The target was an HTH luxR-type domain-containing protein from Sphingomonadales, with this sequence: MPTIDAAHAFALDVTRVKDKAGLADLLQEACRLMGCSWFALSHHVDFLAAPDRGVRVHNYPEEWAHWFDEQRLGVTDPVHRESQRNMSGFLWHNMKPDRPEDEMILAAAQRHGIGDGLTVPAHLPGHAHGSVSFAWKPGVLASADALQFARMIGGPAFDAARLIAYPDLAHIGPRLTRRQREVLIWSAKGESVRRIGLRLGLSPDTVREHLRNARQRYEANGGIMLTVRALYDGDISFEDIAKR

The starting design was a minibinder of 94 residues: MTLLEASKVLLALAEKKMAAGEDEESDKEYSEQLPEILKEVRKLIAEDEEHGPEFMRMLELVEELIKPEGKPTKDSVELTIIFAAYMIYLLERR

The predicted pose of the binder on its target:
């Protein structure tokens, strides 16, 4: 059983990693400590459609990863959906599948040698959702002790992966605040600055300032491109702007 | 035509309508042409293996809002512009 000392060592070691291969080695060691076979650290995006919109480091069988991408499961996978509702992490056998296709997807994973597992969410405000998962071969249950270890290492591991893949993010500054995101969504729906202010309890000048700062952050030459860039980066979604 | 070309036609149609503002002749022209270009865009999205599933999910979310049977609104035209511009943005990064 991995210890608190092993988790602290992992968190220190991960700050020294310079590339994805080194991170994968540390994640493989974490698997060895937990007795699992598989890891996947990933943003929950459609990597086939937009390979630049997220980070992924995994040792899953390539046939499974290919099938997963062809089925466009990056957003809709039952494990990824559960991570949107479960902030602390979960064992896969405790999930409640809520779509007819979920059982078929989990059965497909088992045919590729991916059995039970556990997932720790790694969400940053205004970014695509992400997680770190560890999985066992079929017939082996993930344990609560392994989940506790994964909770201690998941955030540090995901943060390291982001910085390796997107070193320039450290120079962009913080993502939009919740308030700024709300302003952008109403602007994308076509609301005037005045009406946005009335809806959100902000002065028109404050709304204009939020939109100007967002344009600078996204290097956008107007409201349409601002919205397109925010959609592309996953800061907002079409569900947000189509919602009535 | 390609999906990129069709997306640009959709964008140009919506930008022309936006520039015209509220105008009965432009409303009629837009409402007559939009269904034809959306039909072609839908067909081409269905044929596109790389982005097709994502674009189809987006189209299904917004279709009732951007293909009005009546008078187009500023909001519906803007959403059409956003949808078309997003597709162009992704397709140009292939």
């Amino acid at each position: 059983m991995p210890t608190i000392d092993a988790a602290h060592a992992f968190a220190l070691d991960v700050t020294r990693v310079k590339d994805k291969a080194g991170l994968a080695d540390l994640l493989q060691e974490a698997c060895r400590l937990m007795g699992c076979s598989w890891f996947a650290l990933s943003h929950h995006v459609d990597f086939l459609a937009a390979p630049d919109r997220g980070v992924r480091v995994h040792n899953y069988p390539e046939e499974w990863a290919h099938w997963f991408d062809e089925q466009r499961l990056g957003v809709t996978d039952p494990v990824h959906r559960e991570s949107q509702r479960n902030m602390s992490g979960f064992l896969w056998h405790n999930m409640k599948p809520d779509r007819p296709e979920d059982e078929m997807i989990l059965a497909a994973a088992q045919r590729h040698g991916i059995g039970d597992g556990l997932t720790v969410p790694a969400h940053l405000p205004g970014h695509a959702h992400g997680s770190v998962s560890f999985a066992w071969k079929p017939g082996v249950l993930a344990s609560a002790d392994a989940l506790q270890f994964a909770r201690m290492i998941g955030g540090p591991a995901f943060d390291a992966a982001r910085l390796i893949a997107y070193p320039d993010l450290a120079h962009i500054g913080p993502r939009l605040t919740r308030r700024q995101r709300e302003v952008l969504i109403w602007s994308a729906k076509g609301e005037s600055v005045r009406r946005i202010g009335l809806r959100l309890g902000l002065s028109p000048d404050t709304v204009r300032e939020h939109l100007r700062n967002a344009r600078q952050r996204y290097e956008a030459n107007g409201g349409i491109m601002l919205t397109v860039r925010a959609l592309y980066d996953g800061d907002i979604s079409f569900e947000d702007i189509a919602k009535r | 035509m390609t999906l990129l070309e069709a997306s640009k036609v959709l964008l140009a149609l919506a930008e022309k309508k936006m520039a015209a503002g509220e105008d009965e002749e432009s409303d009629k022209e837009y409402s007559e042409q939009l269904p034809e270009i959306l039909k072609e865009v839908r067909k081409l999205i269905a044929e596109d293996e790389e982005h097709g599933p994502e674009f189809m999910r987006m189209l299904e979310l917004v279709e009732e809002l951007i293909k009005p049977e009546g008078k187009p609104t500023k909001d519906s035209v803007e959403l059409t512009i956003i949808f078309a511009a997003y597709m162009i943005y992704l397709l140009e990064r292939r």

The site was a largely hydrophobic, helical surface near the target's C-terminus. Target Phe238 lay at its heart, surrounded by Met58, Leu61 and Val62 from the binder's third helix and Ile82, Phe83 and Tyr86 from its fourth. Further along the fourth helix, binder Tyr86, Tyr89 and Leu90 gathered around target Tyr232.

All structures and binding effects described here were computed, and none was measured. Each mutant carried two swaps and was compared with the reference, the best design up to that point, beginning with the starting design.

## Mutant 1: positions 49 and 86

Tyrosine in place of Glu49 and phenylalanine in place of Tyr86 were predicted to leave binding about the same. Tyr49, in a binder loop, reached target Val75, whereas the glutamate had lacked a consistent partner. Phe86 kept the contacts with target Leu231, Tyr232 and Phe238, suggesting that the ring supplied this packing without help from the hydroxyl. Neither swap was kept.

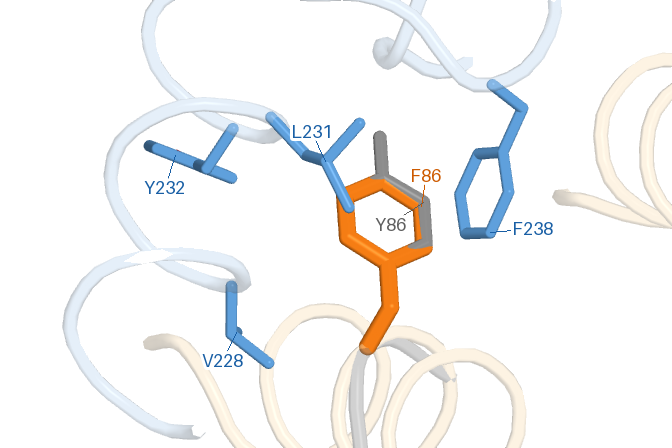
Phenylalanine (orange) in place of Tyr86 (gray, old binder overlaid on the new pose), with target Val228, Leu231, Tyr232 and Phe238 in blue. Throughout, dashed lines are the polar contacts of just the one model drawn; the description keeps to bonds found in a majority of the models.

## Mutant 2: positions 75 and 89

Histidine in place of Asp75, together with phenylalanine in place of Tyr89, was predicted to improve binding. Asp75 had only grazed target Lys189 and Gly190. His75 rested against target Lys189 and Ala242 and hydrogen-bonded to the backbone of both, and of Ile241. Unlike a charged aspartate, histidine can donate hydrogen bonds to backbone carbonyls, which may explain the fit.

Phe89 gave up the contact and hydrogen bond with target Arg229, kept Val228 and Tyr232, and added Met225, while binder Tyr86 also reached Val228. The contributions of the swaps could not be separated, and both passed into the new reference.

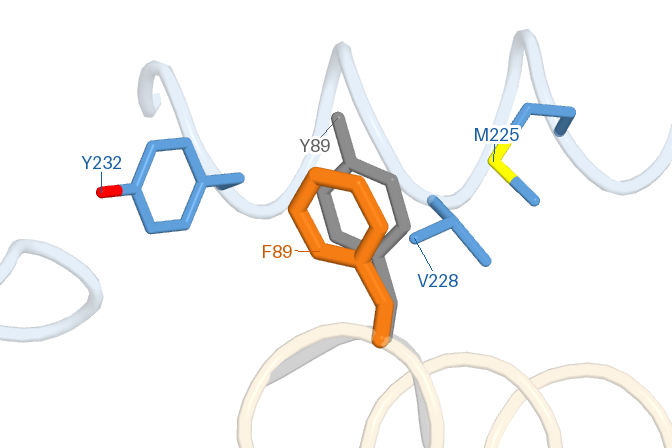
Phenylalanine in place of Tyr89, overlaid beside target Met225, Val228 and Tyr232.

## Mutant 3: positions 49 and 50

With aspartate in place of Glu49 and asparagine in place of Glu50, predicted binding was essentially unchanged. Neither new loop residue engaged the target, and only a faint contact between binder Glu50 and target Val75 disappeared. The reference was retained.

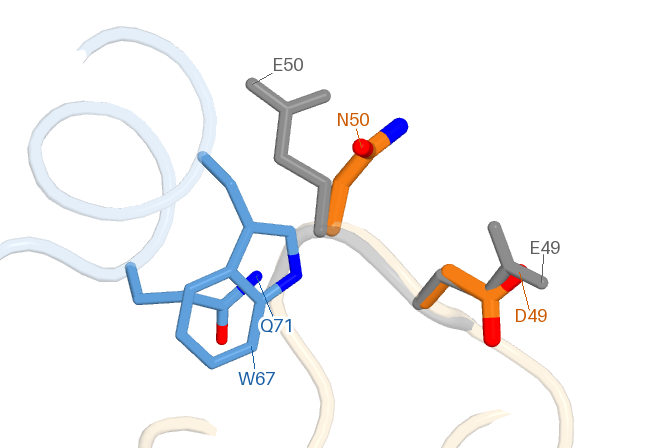
Aspartate in place of Glu49 and asparagine in place of Glu50, overlaid near target Trp67 and Gln71.

## Mutant 4: positions 54 and 61

Aspartate in place of Glu54 and methionine in place of Leu61 were predicted to impair binding, and were not kept. Met61 still met target Phe238 and Glu239 but lost Ala242, and Asp54 lost a marginal contact with target Gly126. Closer packing of binder Glu50 against target Val75 did not make up for this. Branched leucine may have filled the space better than flexible methionine, although either swap could have been responsible.

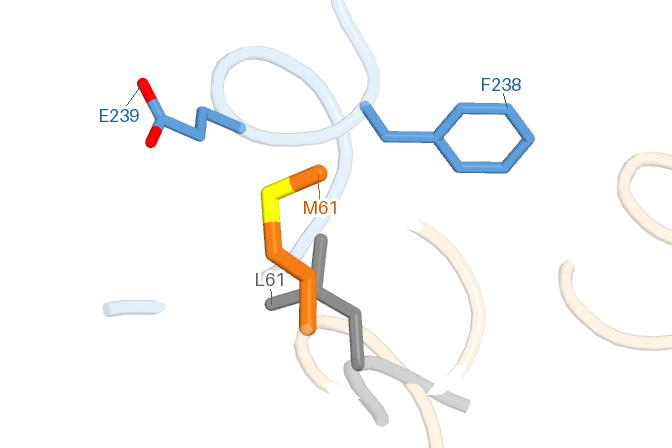
Methionine in place of Leu61, overlaid beside target Phe238 and Glu239.

## Mutant 5: positions 50 and 79

The mutant with tyrosine in place of Glu50 and tryptophan in place of Leu79 showed impaired predicted binding. Tyr50 lay against target Val75. Trp79 kept target Phe238 and Ile241 and hydrogen-bonded to the backbone of Ala188, but lost Ala242. The binder shifted: its Glu78 reached target Ile224, and its Ile82 took over Val228 from Tyr86 and Phe89. The indole was plausibly too bulky for the space that leucine had occupied. The reference stood.

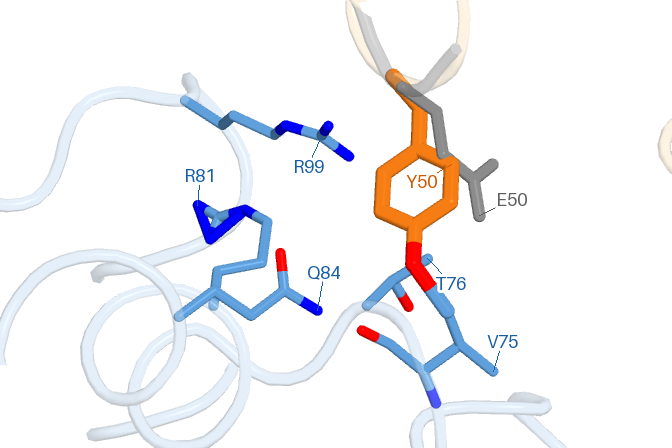
Tyrosine in place of Glu50, overlaid near target Val75, Thr76, Arg81, Gln84 and Arg99.

## Mutant 6: positions 74 and 93

Leucine in place of Lys74, paired with tyrosine in place of Arg93, was predicted to impair binding. Leu74 brushed target Gly190 just as lysine had. Arg93, however, had lain against target Tyr232 and hydrogen-bonded to it, whereas Tyr93 found no lasting partner. Binder Tyr86 also lost target Val228. The contacts pointed to position 93 as the likelier cause, and both swaps were dropped.

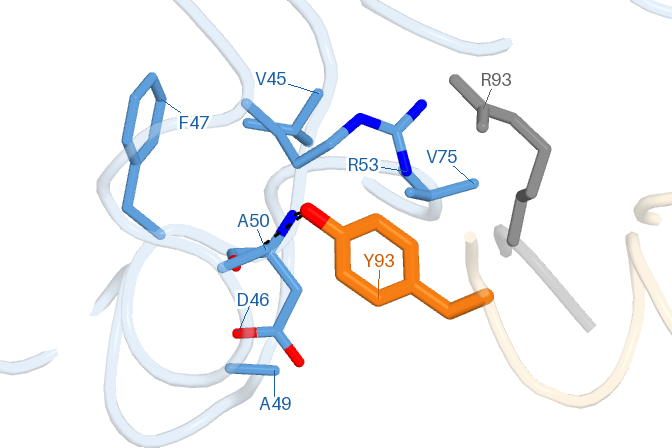
Tyrosine in place of Arg93, with target residues including Val45, Asp46, Phe47 and Arg53.

## Mutant 7: positions 79 and 89

Phenylalanine in place of Leu79 and isoleucine in place of Phe89 were predicted to impair binding. Phe79 held target Ile241 but lost Phe238 and Ala242, while Ile89 held Tyr232 but lost Met225 and Val228. The binder moved, bringing its His75, Glu78 and Ile82 onto target Gly190, Ile224 and Val228, respectively, and drawing Tyr86 off Val228. An aromatic ring may again have fitted poorly at position 79, though its effect was not isolated. Neither swap was adopted.

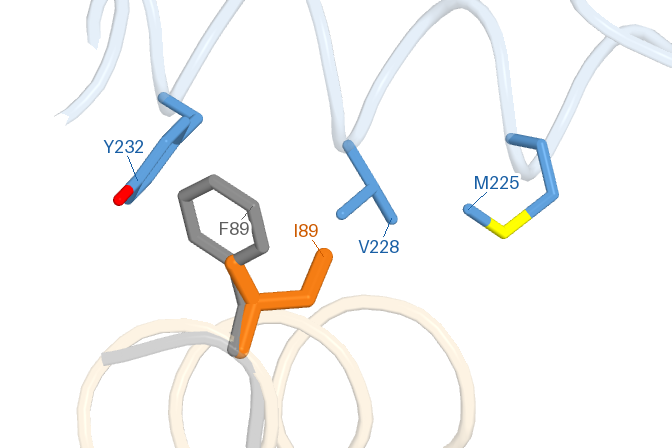
Isoleucine in place of Phe89, overlaid beside target Met225, Val228 and Tyr232.

## Mutant 8: positions 49 and 75

Serine in place of Glu49 with methionine in place of His75 was predicted to impair binding severely. Position 49 stayed clear of the target. Met75 still touched target Lys189, but lost Ala242 and all of histidine's hydrogen bonds to the backbone. Binder Leu79 and Tyr86 also parted from target Ile241 and Val228, respectively. Methionine's side chain has no hydrogen-bond donor, which probably contributed to the loss. The reference kept its histidine.

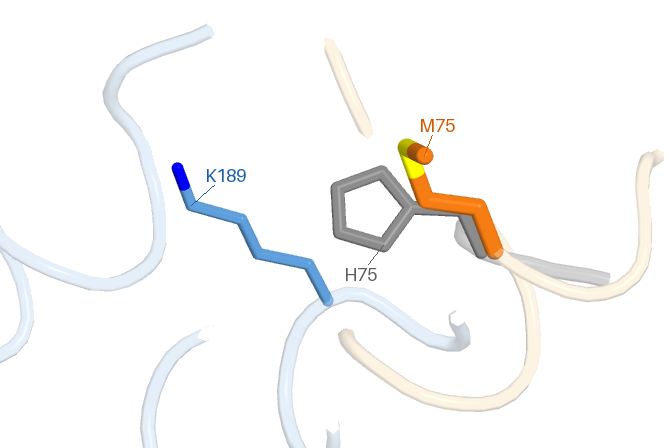
Methionine in place of His75, overlaid beside target Lys189.

## Mutant 9: positions 50 and 74

Aspartate in place of Glu50 and tyrosine in place of Lys74 impaired predicted binding and were set aside. Asp50 lost the faint contact with target Val75, and Tyr74 only skimmed target Gly190, as before. The binder changed position, but these small contact differences did not explain the result.

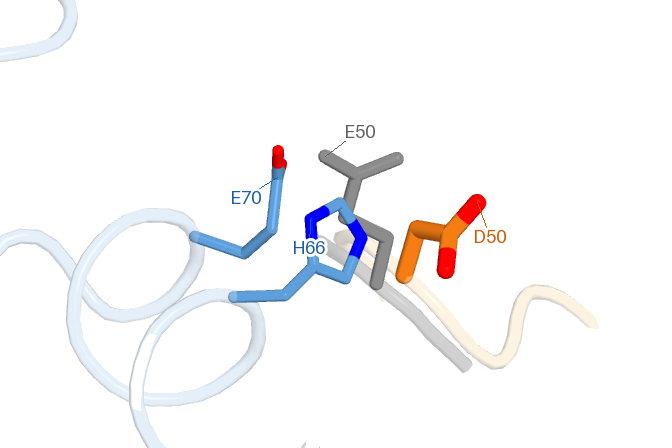
Aspartate in place of Glu50, overlaid near target His66 and Glu70.

## Mutant 10: positions 61 and 75

Glutamine in place of both Leu61 and His75 was predicted to impair binding. Gln61 retained target Glu239 but left Phe238 and Ala242, as might be expected of a polar amide on a nonpolar surface. Gln75 merely grazed target Lys189 and Gly190 and made none of the backbone hydrogen bonds, so a donor alone seemed insufficient there. The binder shifted, and its Leu79 lost target Ile241. Either swap could have done the damage, and neither was kept.

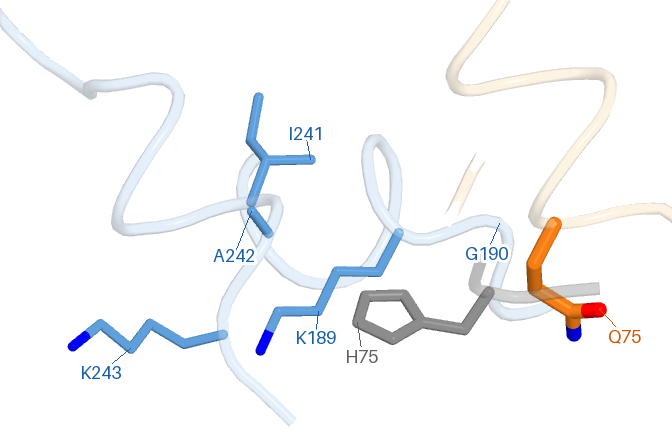
Glutamine in place of His75, with target Lys189, Gly190, Ile241, Ala242 and Lys243.

## Mutant 11: positions 54 and 86

Methionine in place of Glu54, combined with phenylalanine in place of Tyr86, was predicted to impair binding. Met54 lost the glancing contact with target Gly126. Phe86 stayed on target Leu231 and Tyr232 but exchanged Val228 for Phe238. Since mutant 1 had tolerated Phe86, the cost may have come from Met54 or from the different background. The reference did not change.

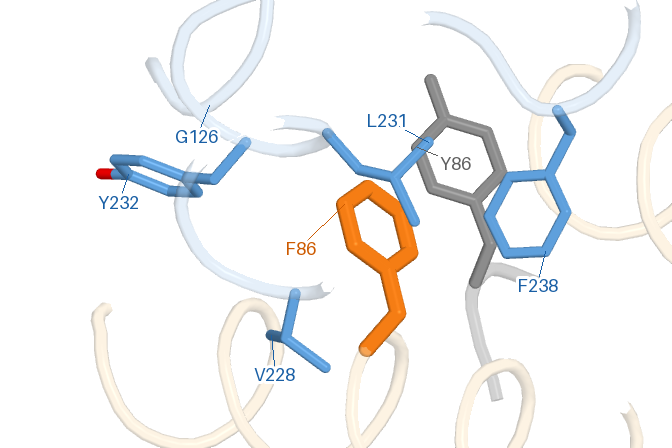
Phenylalanine in place of Tyr86, with target Gly126, Val228, Leu231, Tyr232 and Phe238.

## Mutant 12: positions 54 and 89

Proline in place of Glu54 and alanine in place of Phe89 made little difference to predicted binding. Pro54 did not engage the target, and Ala89 kept only Tyr232. As the binder resettled, its Leu79 lost target Ile241 and its Tyr86 lost Val228, while His75, Glu78 and Ile82 gained target Gly190, Ile224 and Val228, respectively. These gains may have offset the losses, although they had not rescued mutant 7. A ring at position 89 appeared dispensable, but the swaps were not carried forward.

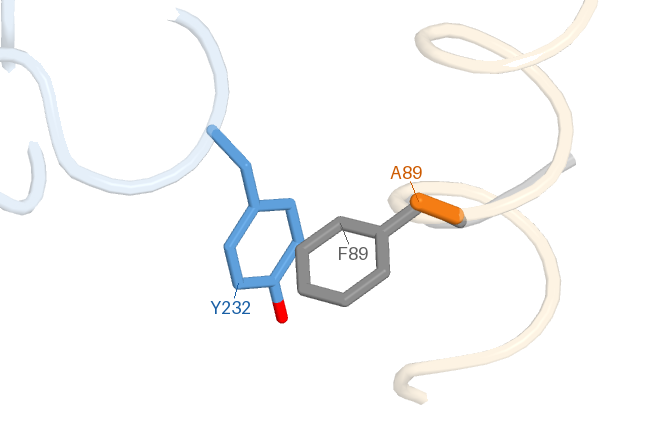
Alanine in place of Phe89, overlaid beside target Tyr232.

## Mutant 13: positions 75 and 93

Tyrosine in place of both His75 and Arg93 was predicted to impair binding. Tyr75 lay against target Lys189 and hydrogen-bonded to the backbone of Ile241 and Lys243, reproducing part of histidine's role. Tyr93 lost arginine's hydrogen bond to target Tyr232 and scarcely reached that residue. Because mutant 6 had also carried Tyr93, the decline could not be assigned to Tyr75. Both swaps were discarded.

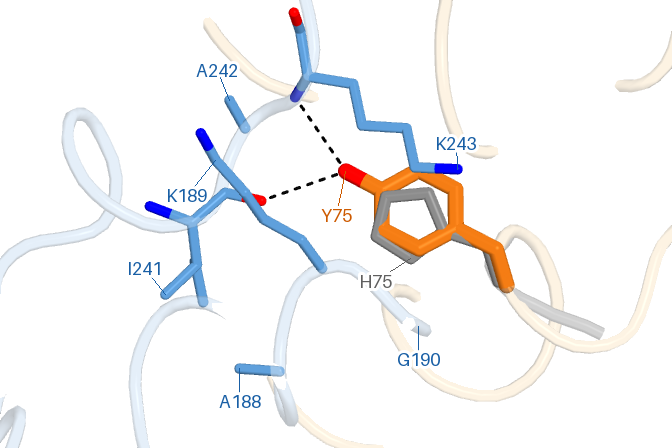
Tyrosine in place of His75, overlaid among target Ala188 to Gly190 and Ile241 to Lys243.

## Mutant 14: positions 68 and 90

Glutamate in place of Pro68 and valine in place of Leu90 were predicted to improve binding, and this mutant became the reference. Pro68 had made no regular contact, whereas Glu68 just reached target Arg244. The smaller Val90 preserved the packing against target Tyr232. Attraction between opposite charges, or removal of a proline from the third helix, might have helped, but the contacts changed too little to establish a cause.

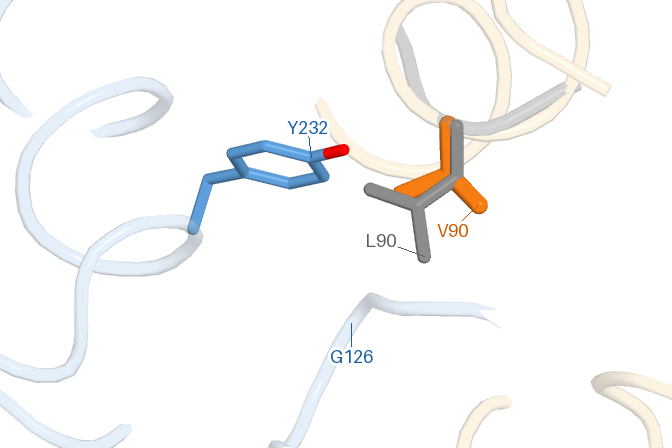
Valine in place of Leu90, overlaid beside target Gly126 and Tyr232.

## Mutant 15: positions 50 and 79

Leucine in place of Glu50 and phenylalanine in place of Leu79 were predicted to impair binding. Leu50 gained only a light contact with target Gln84. Phe79 kept leucine's partners, target Phe238, Ile241 and Ala242, but binder His75 lost its hydrogen bond to the Ile241 backbone and binder Ile82 lost target Ala188. The larger ring may have been accommodated at its neighbours' expense. The reference was retained.

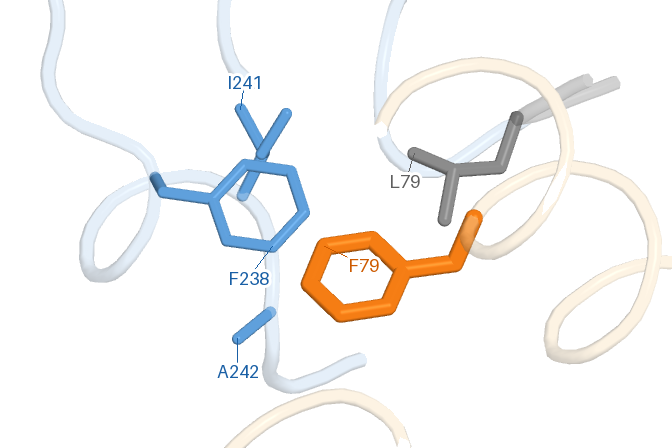
Phenylalanine in place of Leu79, with target Phe238, Ile241 and Ala242.

## Mutant 16: positions 12 and 86

With lysine in place of Ala12 and phenylalanine in place of Tyr86, predicted binding stayed level. Position 12, in the first helix, remained out of contact. Phe86 matched tyrosine's packing against target Val228, Leu231 and Tyr232, again suggesting that the hydroxyl added little. Neither swap was taken up.

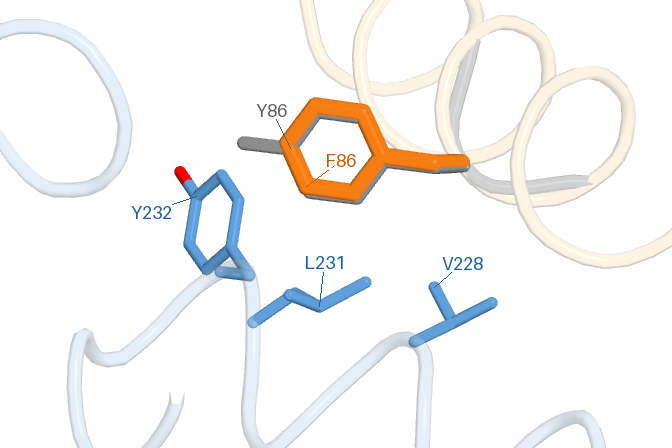
Phenylalanine in place of Tyr86, overlaid beside target Val228, Leu231 and Tyr232.

## Mutant 17: positions 35 and 46

Alanine in place of Pro35 and glutamate in place of Ala46 had no appreciable effect on predicted binding. Both positions lay in the second helix and had no stable target contact before or after. Binder Glu68 settled more closely against target Arg244 without evident benefit, and the reference stood.

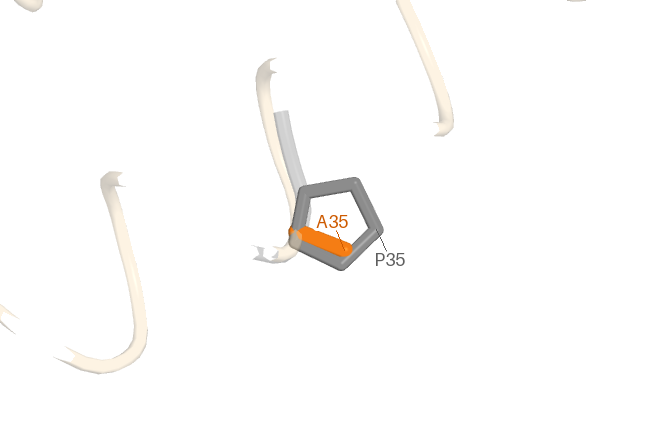
Alanine in place of Pro35, overlaid, with no target residue near enough to be drawn.

## The final design and the target's preferences

The best design overall was mutant 14: MTLLEASKVLLALAEKKMAAGEDEESDKEYSEQLPEILKEVRKLIAEDEEHGPEFMRMLELVEELIKEEGKPTKHSVELTIIFAAYMIFVLERR

It carried glutamate in place of Pro68, histidine in place of Asp75, phenylalanine in place of Tyr89 and valine in place of Leu90. Together, these swaps were predicted to improve binding greatly over the starting design.

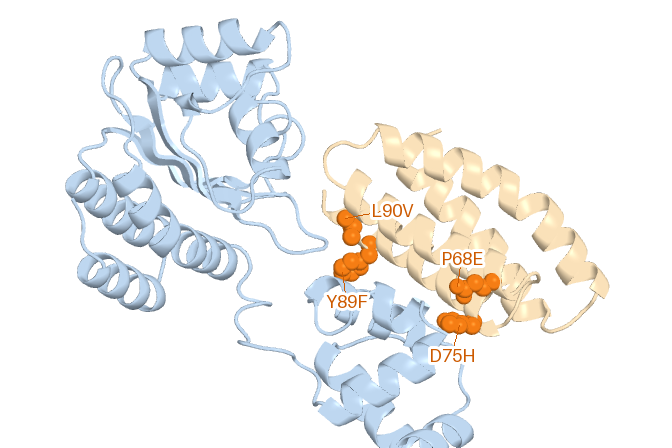
The final complex, with the target in pale blue, the binder in pale orange and the side chains that differ from the start as orange spheres.

The predictions favored a hydrophobic face built from the binder's third and fourth helices. In the final model, binder Met58, Leu61, Val62, Leu79 and Phe83 enclosed target Phe238, while Ile81 met target Ile224 and Ile82 met Ala188, Thr227 and Ile241. Binder Arg57 added a salt bridge to target Glu239, and positions 86, 89 and 90 covered target Tyr232. This last patch seemed comparatively tolerant: phenylalanine usually served as well as tyrosine at 86, valine sufficed at 90, and one mutant accepted alanine at 89. Swaps at loop positions 49 and 50 or in the first two helices brought no predicted gain.

Since swaps came in pairs, preferences at single positions remained inferences. Arginine was favored over tyrosine at 93, although in the final model it sat near the like charge of target Arg229. Above all, the predictions favored histidine at 75, a compact ring able to hydrogen-bond to the target backbone, and a medium-sized, branched leucine at both 61 and 79. They argued against methionine or glutamine at 61 or 75, and against bulky aromatic side chains at 79.